# Tuning a minibinder against a Salipiger HPt domain

The target is an HPt domain-containing protein from Salipiger.

Target sequence: MKLLQGRFIDGLPEMLRPVKETLGRENVELAEIHDLHRILHEAAGNAGMLGFTDLHRLLKDALRMLETAEAENRTLTDPERNALIVALAGIMRAREAAL

Starting binder: SIREEVPVVLKKVLREFRELLERLLAGPDADLDDLFDVEQKIRMIKGLSPYVDGATKEEQKSYLRVAIEALERNPVPGKEEVIEEARRLIEEIG

Here is the predicted structure of the unmutated complex.
């Protein structure tokens, strides 16, 4: 478990880099929101599978922020985008605590 | 060692994958979360497959073939990419 856990933790910043890059742009298309969902879903599933409970919870919280915009078939509002940026920072702090 | 860790994780992966696939085979109601759950299992199998024996590789391929069947029965948008991921992984596993 330690080696597989280490590989996940070490790789998480690169896995989430496209998410951070997309959220840094003001114009996020609906297709890009689906891509964010796909990436965050994989990260959350991996975290849960490998026993990183706090990361799993925080990643699922970030997923919930996307689901409203997806359900309404619209892009993110500025408050939603800012909330996701904050959530990603929290995910990265939780990653550092797991190191 | 990683060879000792892989059976523990893979057992959990395949148990969850089986439960998911049984639901998807029972009805055509897969949503986007279900599709991404299938994809996540495929990618976990991909990461674990270099560290398993031939009998386990055959088991992994069996799950991947069932996943293709399950997705084919469900009209969820985007399934074709995930089906292709499963097909490529079957070939990579050998």

Every structure here, and every gain, loss or tie, is a computational estimate rather than a measurement.

## 1. L32K + F36Y

On the binder's second helix, Leu32 grazes the target's His34, His37 and Glu70, while Phe36 rests against target His37, Arg38 and His41. With L32K + F36Y, is predicted binding tightened or loosened?

Result: Tightened, and both replacements are kept. Lys32 hydrogen-bonds to target His34 and forms a salt bridge with Glu70, while Tyr36 retains the ring's contacts. Polar groups may suit this polar patch, though neither replacement can be credited alone.

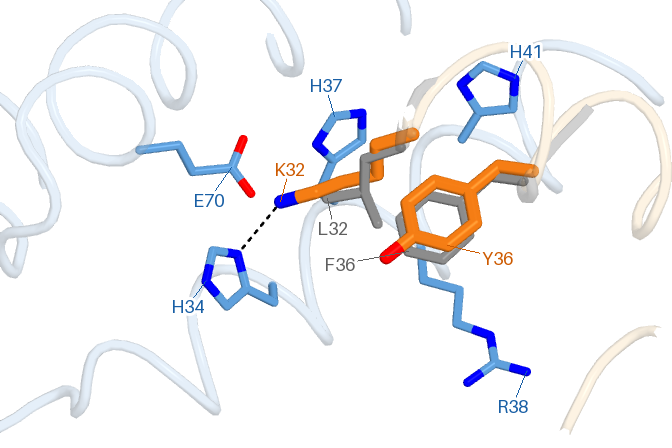
L32K + F36Y by target His34, His37, Arg38, His41 and Glu70, with old side chains gray, new ones orange and target residues blue. Dashes in these pictures mark polar contacts in a single prediction; the text follows the consensus of the predictions, so the two can differ.

## 2. K32N + D33N

Binder Lys32 holds those new bonds, and neighboring Asp33 touches target His41 and hydrogen-bonds to His37. Is modelled binding worse or better with K32N + D33N?

Result: About the same, so neither is adopted. Asn32 has no lasting contact, and Asn33 keeps only the bond to target His37. The lysine's bonds may be dispensable.

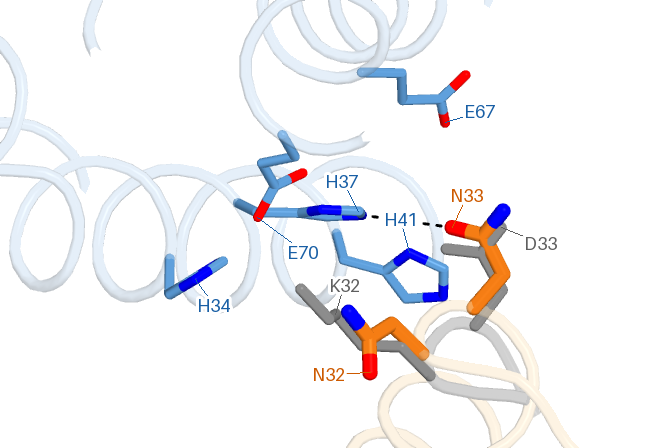
K32N + D33N near target His34, His37, His41, Glu67 and Glu70.

## 3. K12M + E85W

Lys12, on the binder's first helix, lies against target Met49 and hydrogen-bonds to its backbone. Glu85, on the fourth, pairs with target Arg38. What is the expected effect of K12M + E85W?

Result: Much weaker predicted binding, with no reliable placement on the target. Both charged groups are gone, and either loss could be responsible.

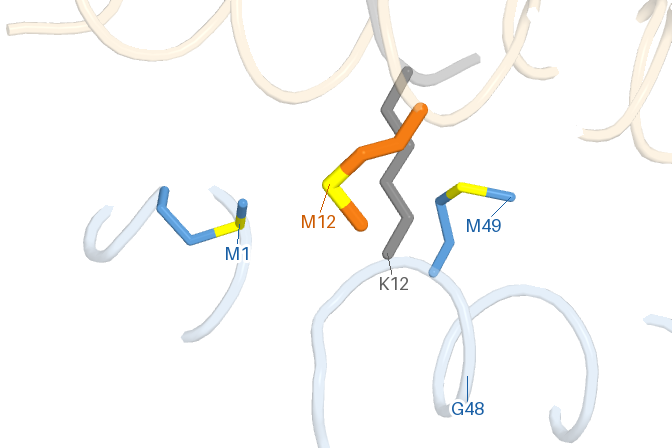
K12M near target Met1, Gly48 and Met49.

## 4. E39W

Glu39, on the binder's second helix, forms a salt bridge with target Arg38. Does E39W tighten or loosen the modelled binding?

Result: It tightens it, giving a new best design so far. Trp39 lies against target Arg38 and Glu42 and hydrogen-bonds to the latter. Its broad ring probably covers these long side chains well enough to outweigh losing the salt bridges from binder positions 39 and 85.

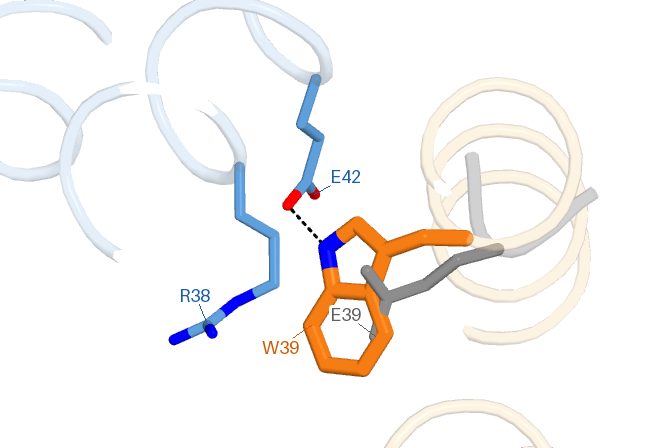
E39W beside target Arg38 and Glu42.

## 5. K32R + W39E + Q40H

Binder Lys32 now contacts target His34 and His37, and Trp39 covers Arg38 and Glu42. Binder Gln40 touches target Glu42 and Gly45 and hydrogen-bonds to Asn46. Is predicted binding worse or better with K32R + W39E + Q40H?

Result: Far worse. Glu39 regains its salt bridge, His40 keeps the glutamine's partners, and Arg32 loses the hydrogen bond to target His34. Giving up the tryptophan probably explains part of the drop.

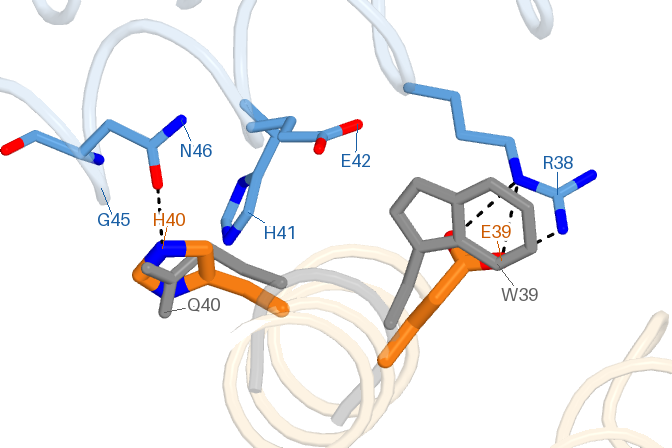
W39E + Q40H among target Arg38, His41, Glu42, Gly45 and Asn46.

## 6. K32E + G47A + E81Y

Binder Lys32 meets target His34 and His37, Gly47 brushes target Arg7, and Glu81, on the fourth helix, pairs with target Arg38. What should K32E + G47A + E81Y do to binding?

Result: It is expected to diminish it sharply, and no dependable complex emerges. An acid near target Glu70, crowding at Arg7 and the lost salt bridge are all plausible causes.

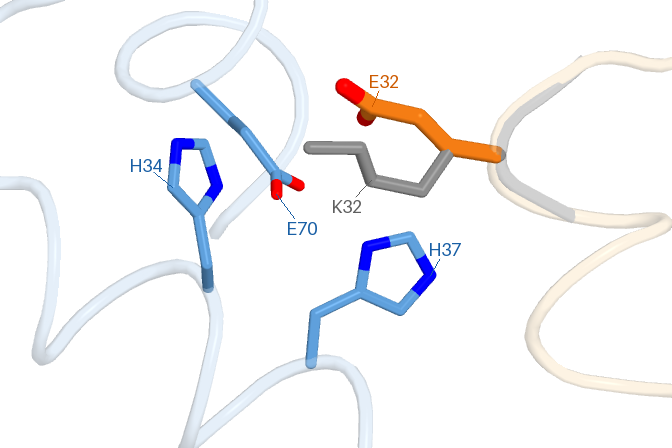
K32E, overlaid on the earlier pose, near target His34, His37 and Glu70.

## 7. Y36L + W39Y

The binder's Tyr36 and Trp39 together cover target His37, Arg38, His41 and Glu42. With Y36L + W39Y, is predicted binding tightened or loosened?

Result: Loosened. Leu36 keeps the same partners, but Tyr39 reaches only target Arg38, leaving Glu42. The smaller side chains probably cover this surface less fully.

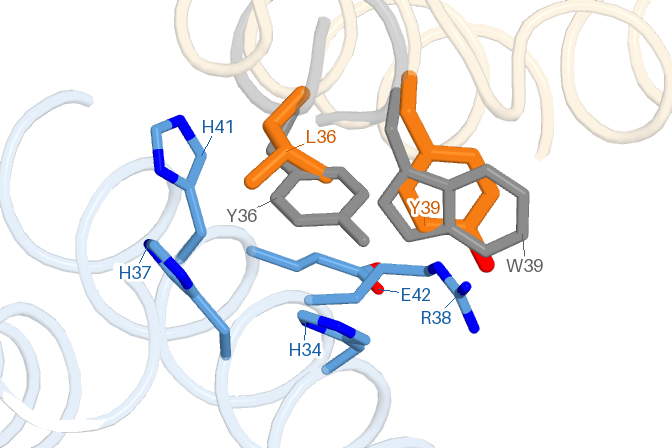
Y36L + W39Y against target His34, His37, Arg38, His41 and Glu42.

## 8. E19R

Glu19, on the binder's first helix, makes no persistent contact with the target. Is computed binding worse or better with E19R?

Result: Neither, and the replacement is not kept. Arg19 also finds no partner, which likely explains why reversing the charge matters so little.

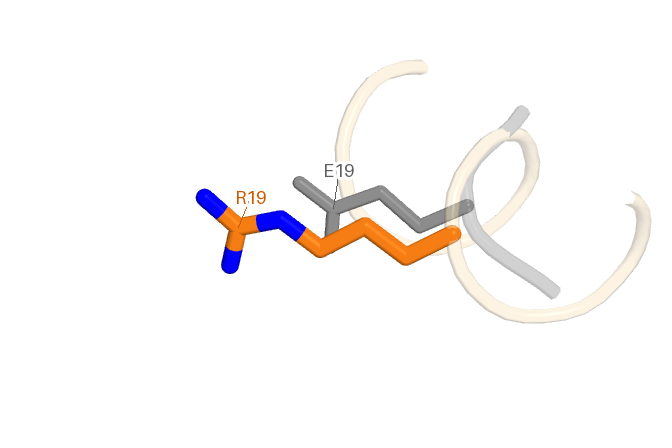
E19R, with no target residue close enough to draw.

## 9. E81I

Binder Glu81 forms a salt bridge with target Arg38. What effect is expected from E81I alone?

Result: A large drop in predicted binding, with no trustworthy docking. Isoleucine cannot pair with arginine, so the bridge appears important. Its loss might also suffice to explain candidate 6.

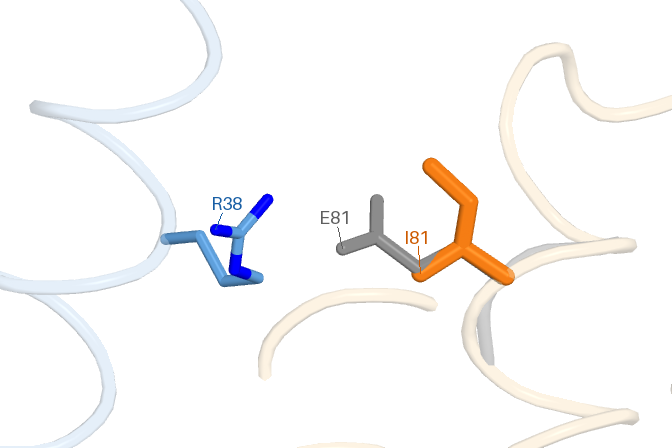
E81I, overlaid on the earlier pose, near target Arg38.

## 10. V6M + D37Y

Val6, on the binder's first helix, touches target Leu4, and Asp37, on the second, hydrogen-bonds to target His41. Does V6M + D37Y tighten or loosen predicted binding?

Result: It loosens it greatly, leaving the binder's position uncertain. Both new side chains are larger, and either might crowd the interface.

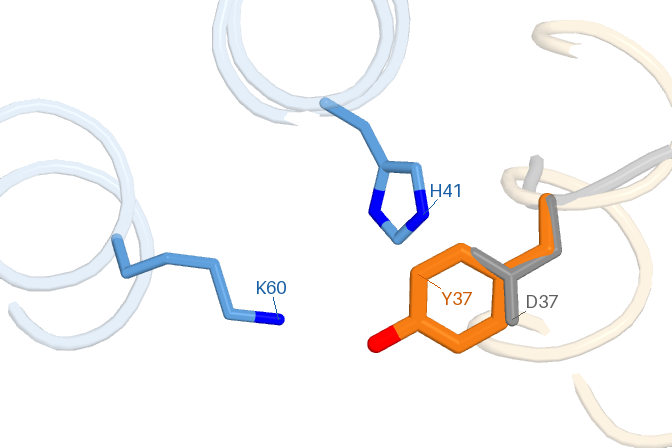
D37Y, overlaid on the earlier pose, near target His41 and Lys60.

## 11. Q40N

Binder Gln40 reaches target Glu42, Gly45 and Asn46. Is modelled binding worse or better with Q40N?

Result: Much worse. Asn40 touches only target His41, and although binder Tyr36 gains a hydrogen bond to target Glu70, the first helix sheds some contacts. The same amide on a chain one carbon shorter apparently lacks the reach.

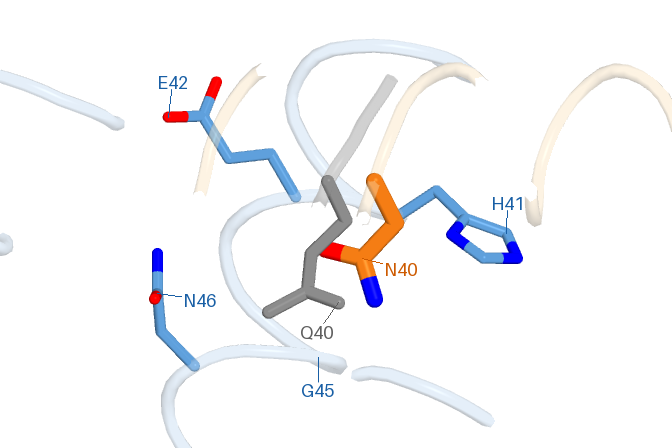
Q40N among target His41, Glu42, Gly45 and Asn46.

## 12. D33Q + E81K

Binder Asp33 hydrogen-bonds to target His37, and Glu81 pairs with target Arg38. What is the expected effect of D33Q + E81K?

Result: Binding is predicted to fall steeply, with no credible arrangement of the pair. Lys81 would plausibly repel the arginine, in line with candidate 9, though Gln33 may contribute.

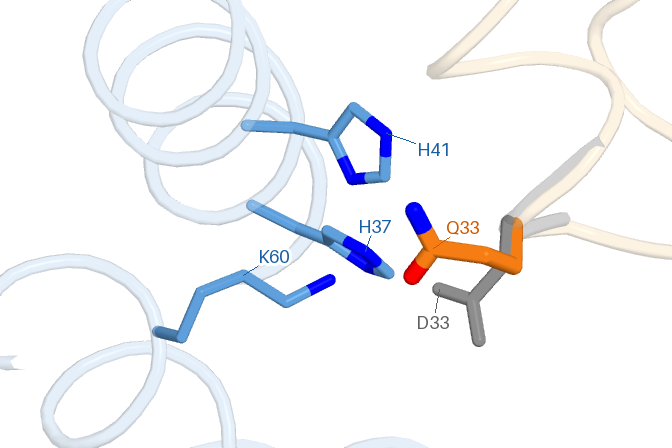
D33Q, overlaid on the earlier pose, near target His37, His41 and Lys60.

## 13. V13E

Val13, on the binder's first helix, sits against target Met49. With V13E, is computed binding tightened or loosened?

Result: Loosened severely, and the binder finds no clear seat. Burying a charge against the nonpolar methionine is probably costly.

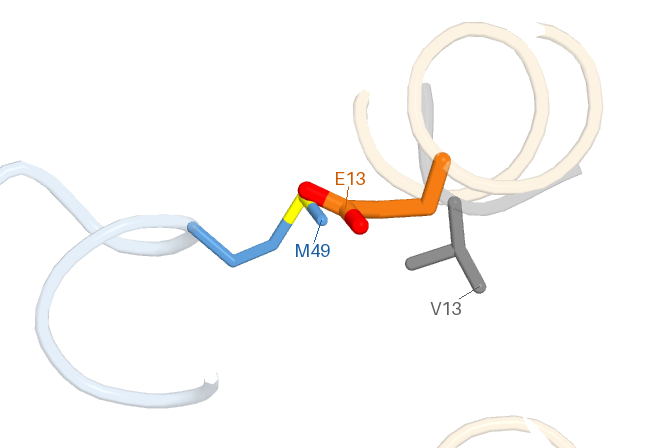
V13E, overlaid on the earlier pose, beside target Met49.

## 14. Y36D

Binder Tyr36 lies across target His37, Arg38 and His41. Is predicted binding worse or better with Y36D?

Result: Far worse, even though Asp36 hydrogen-bonds to target His37 and forms a salt bridge with Arg38. As at position 39, a ring's broad surface seems worth more than a charge pair.

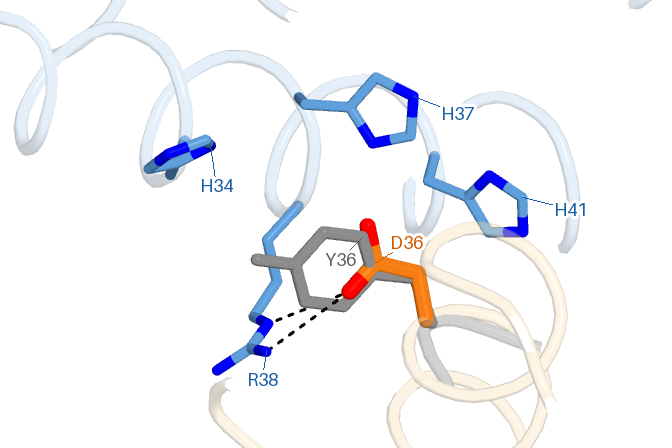
Y36D among target His34, His37, Arg38 and His41.

## 15. E5Y + V9M

On the binder's first helix, Glu5 hydrogen-bonds to the target's backbone from Met1 to Leu4, and Val9 nestles against target Met1, Leu4 and Leu50. What should E5Y + V9M do to binding?

Result: It is expected to weaken it greatly, and no convincing complex forms. Tyrosine probably cannot reproduce the carboxylate's hold on the backbone, and methionine may fit poorly.

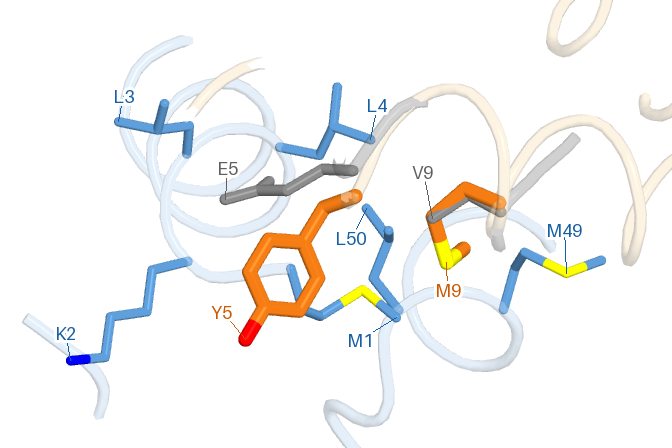
E5Y + V9M, overlaid on the earlier pose, near target Met1 to Leu4, Met49 and Leu50.

## 16. R15K + Q40E + Q60L

Binder Arg15 and Gln60, on the first and third helices, have no stable target partners, while Gln40 contacts target Glu42, Gly45 and Asn46. With R15K + Q40E + Q60L, is predicted binding tightened or loosened?

Result: Tightened, and all three are kept. Glu40 hydrogen-bonds to target His41 and touches Gly45, binder Tyr36 gains hydrogen bonds to target His34 and Glu70, and Lys15 and Leu60 stay clear. Glutamate preserves the length that asparagine lacked, which may help, but its contribution is not isolated.

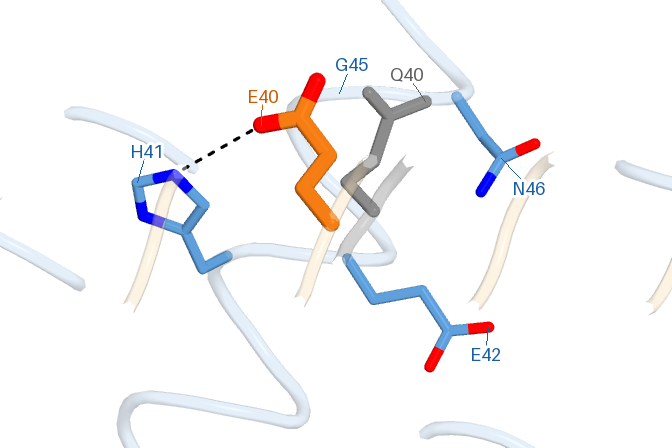
Q40E among target His41, Glu42, Gly45 and Asn46.

## What this target wants from a binder

Candidate 16 is the best overall, predicted to bind far better than the start. It carries R15K + L32K + F36Y + E39W + Q40E + Q60L.

Final binder: SIREEVPVVLKKVLKEFRELLERLLAGPDADKDDLYDVWEKIRMIKGLSPYVDGATKEELKSYLRVAIEALERNPVPGKEEVIEEARRLIEEIG

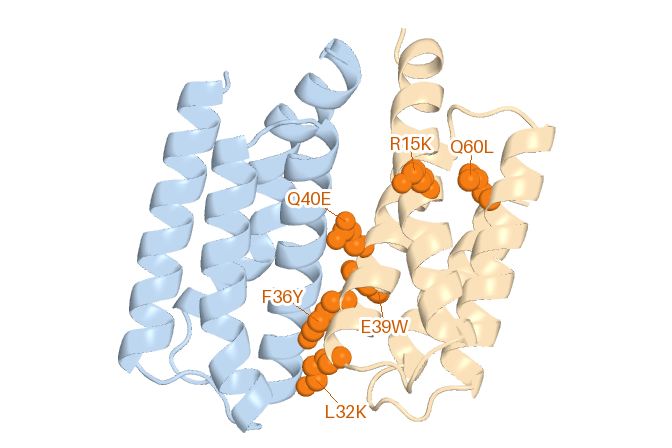
The final complex, with the target pale blue, the binder pale orange and side chains that differ from the start as orange spheres.

On the binder's second helix, the predictions favor large aromatics: Tyr36 over target His37, Arg38 and His41, and Trp39 against Arg38. Position 40 appears to need a polar side chain with the reach of glutamine or glutamate. From the fourth helix, Glu81 supplies a salt bridge to target Arg38, and every candidate that replaces it fares far worse.

On the first helix, the models favor nonpolar Val13 against target Met49. They also support keeping Glu5 on the target's N-terminal backbone and compact Val6 and Val9 beside its Leu4, though these are only changed in combination. Binder positions 19 and 32 look more forgiving.

The predictions argue against trading the rings for acids, shortening position 40, removing the acid at 81 or placing a charge at 13. A new salt bridge does not by itself improve predicted binding, especially when it costs close surface contact.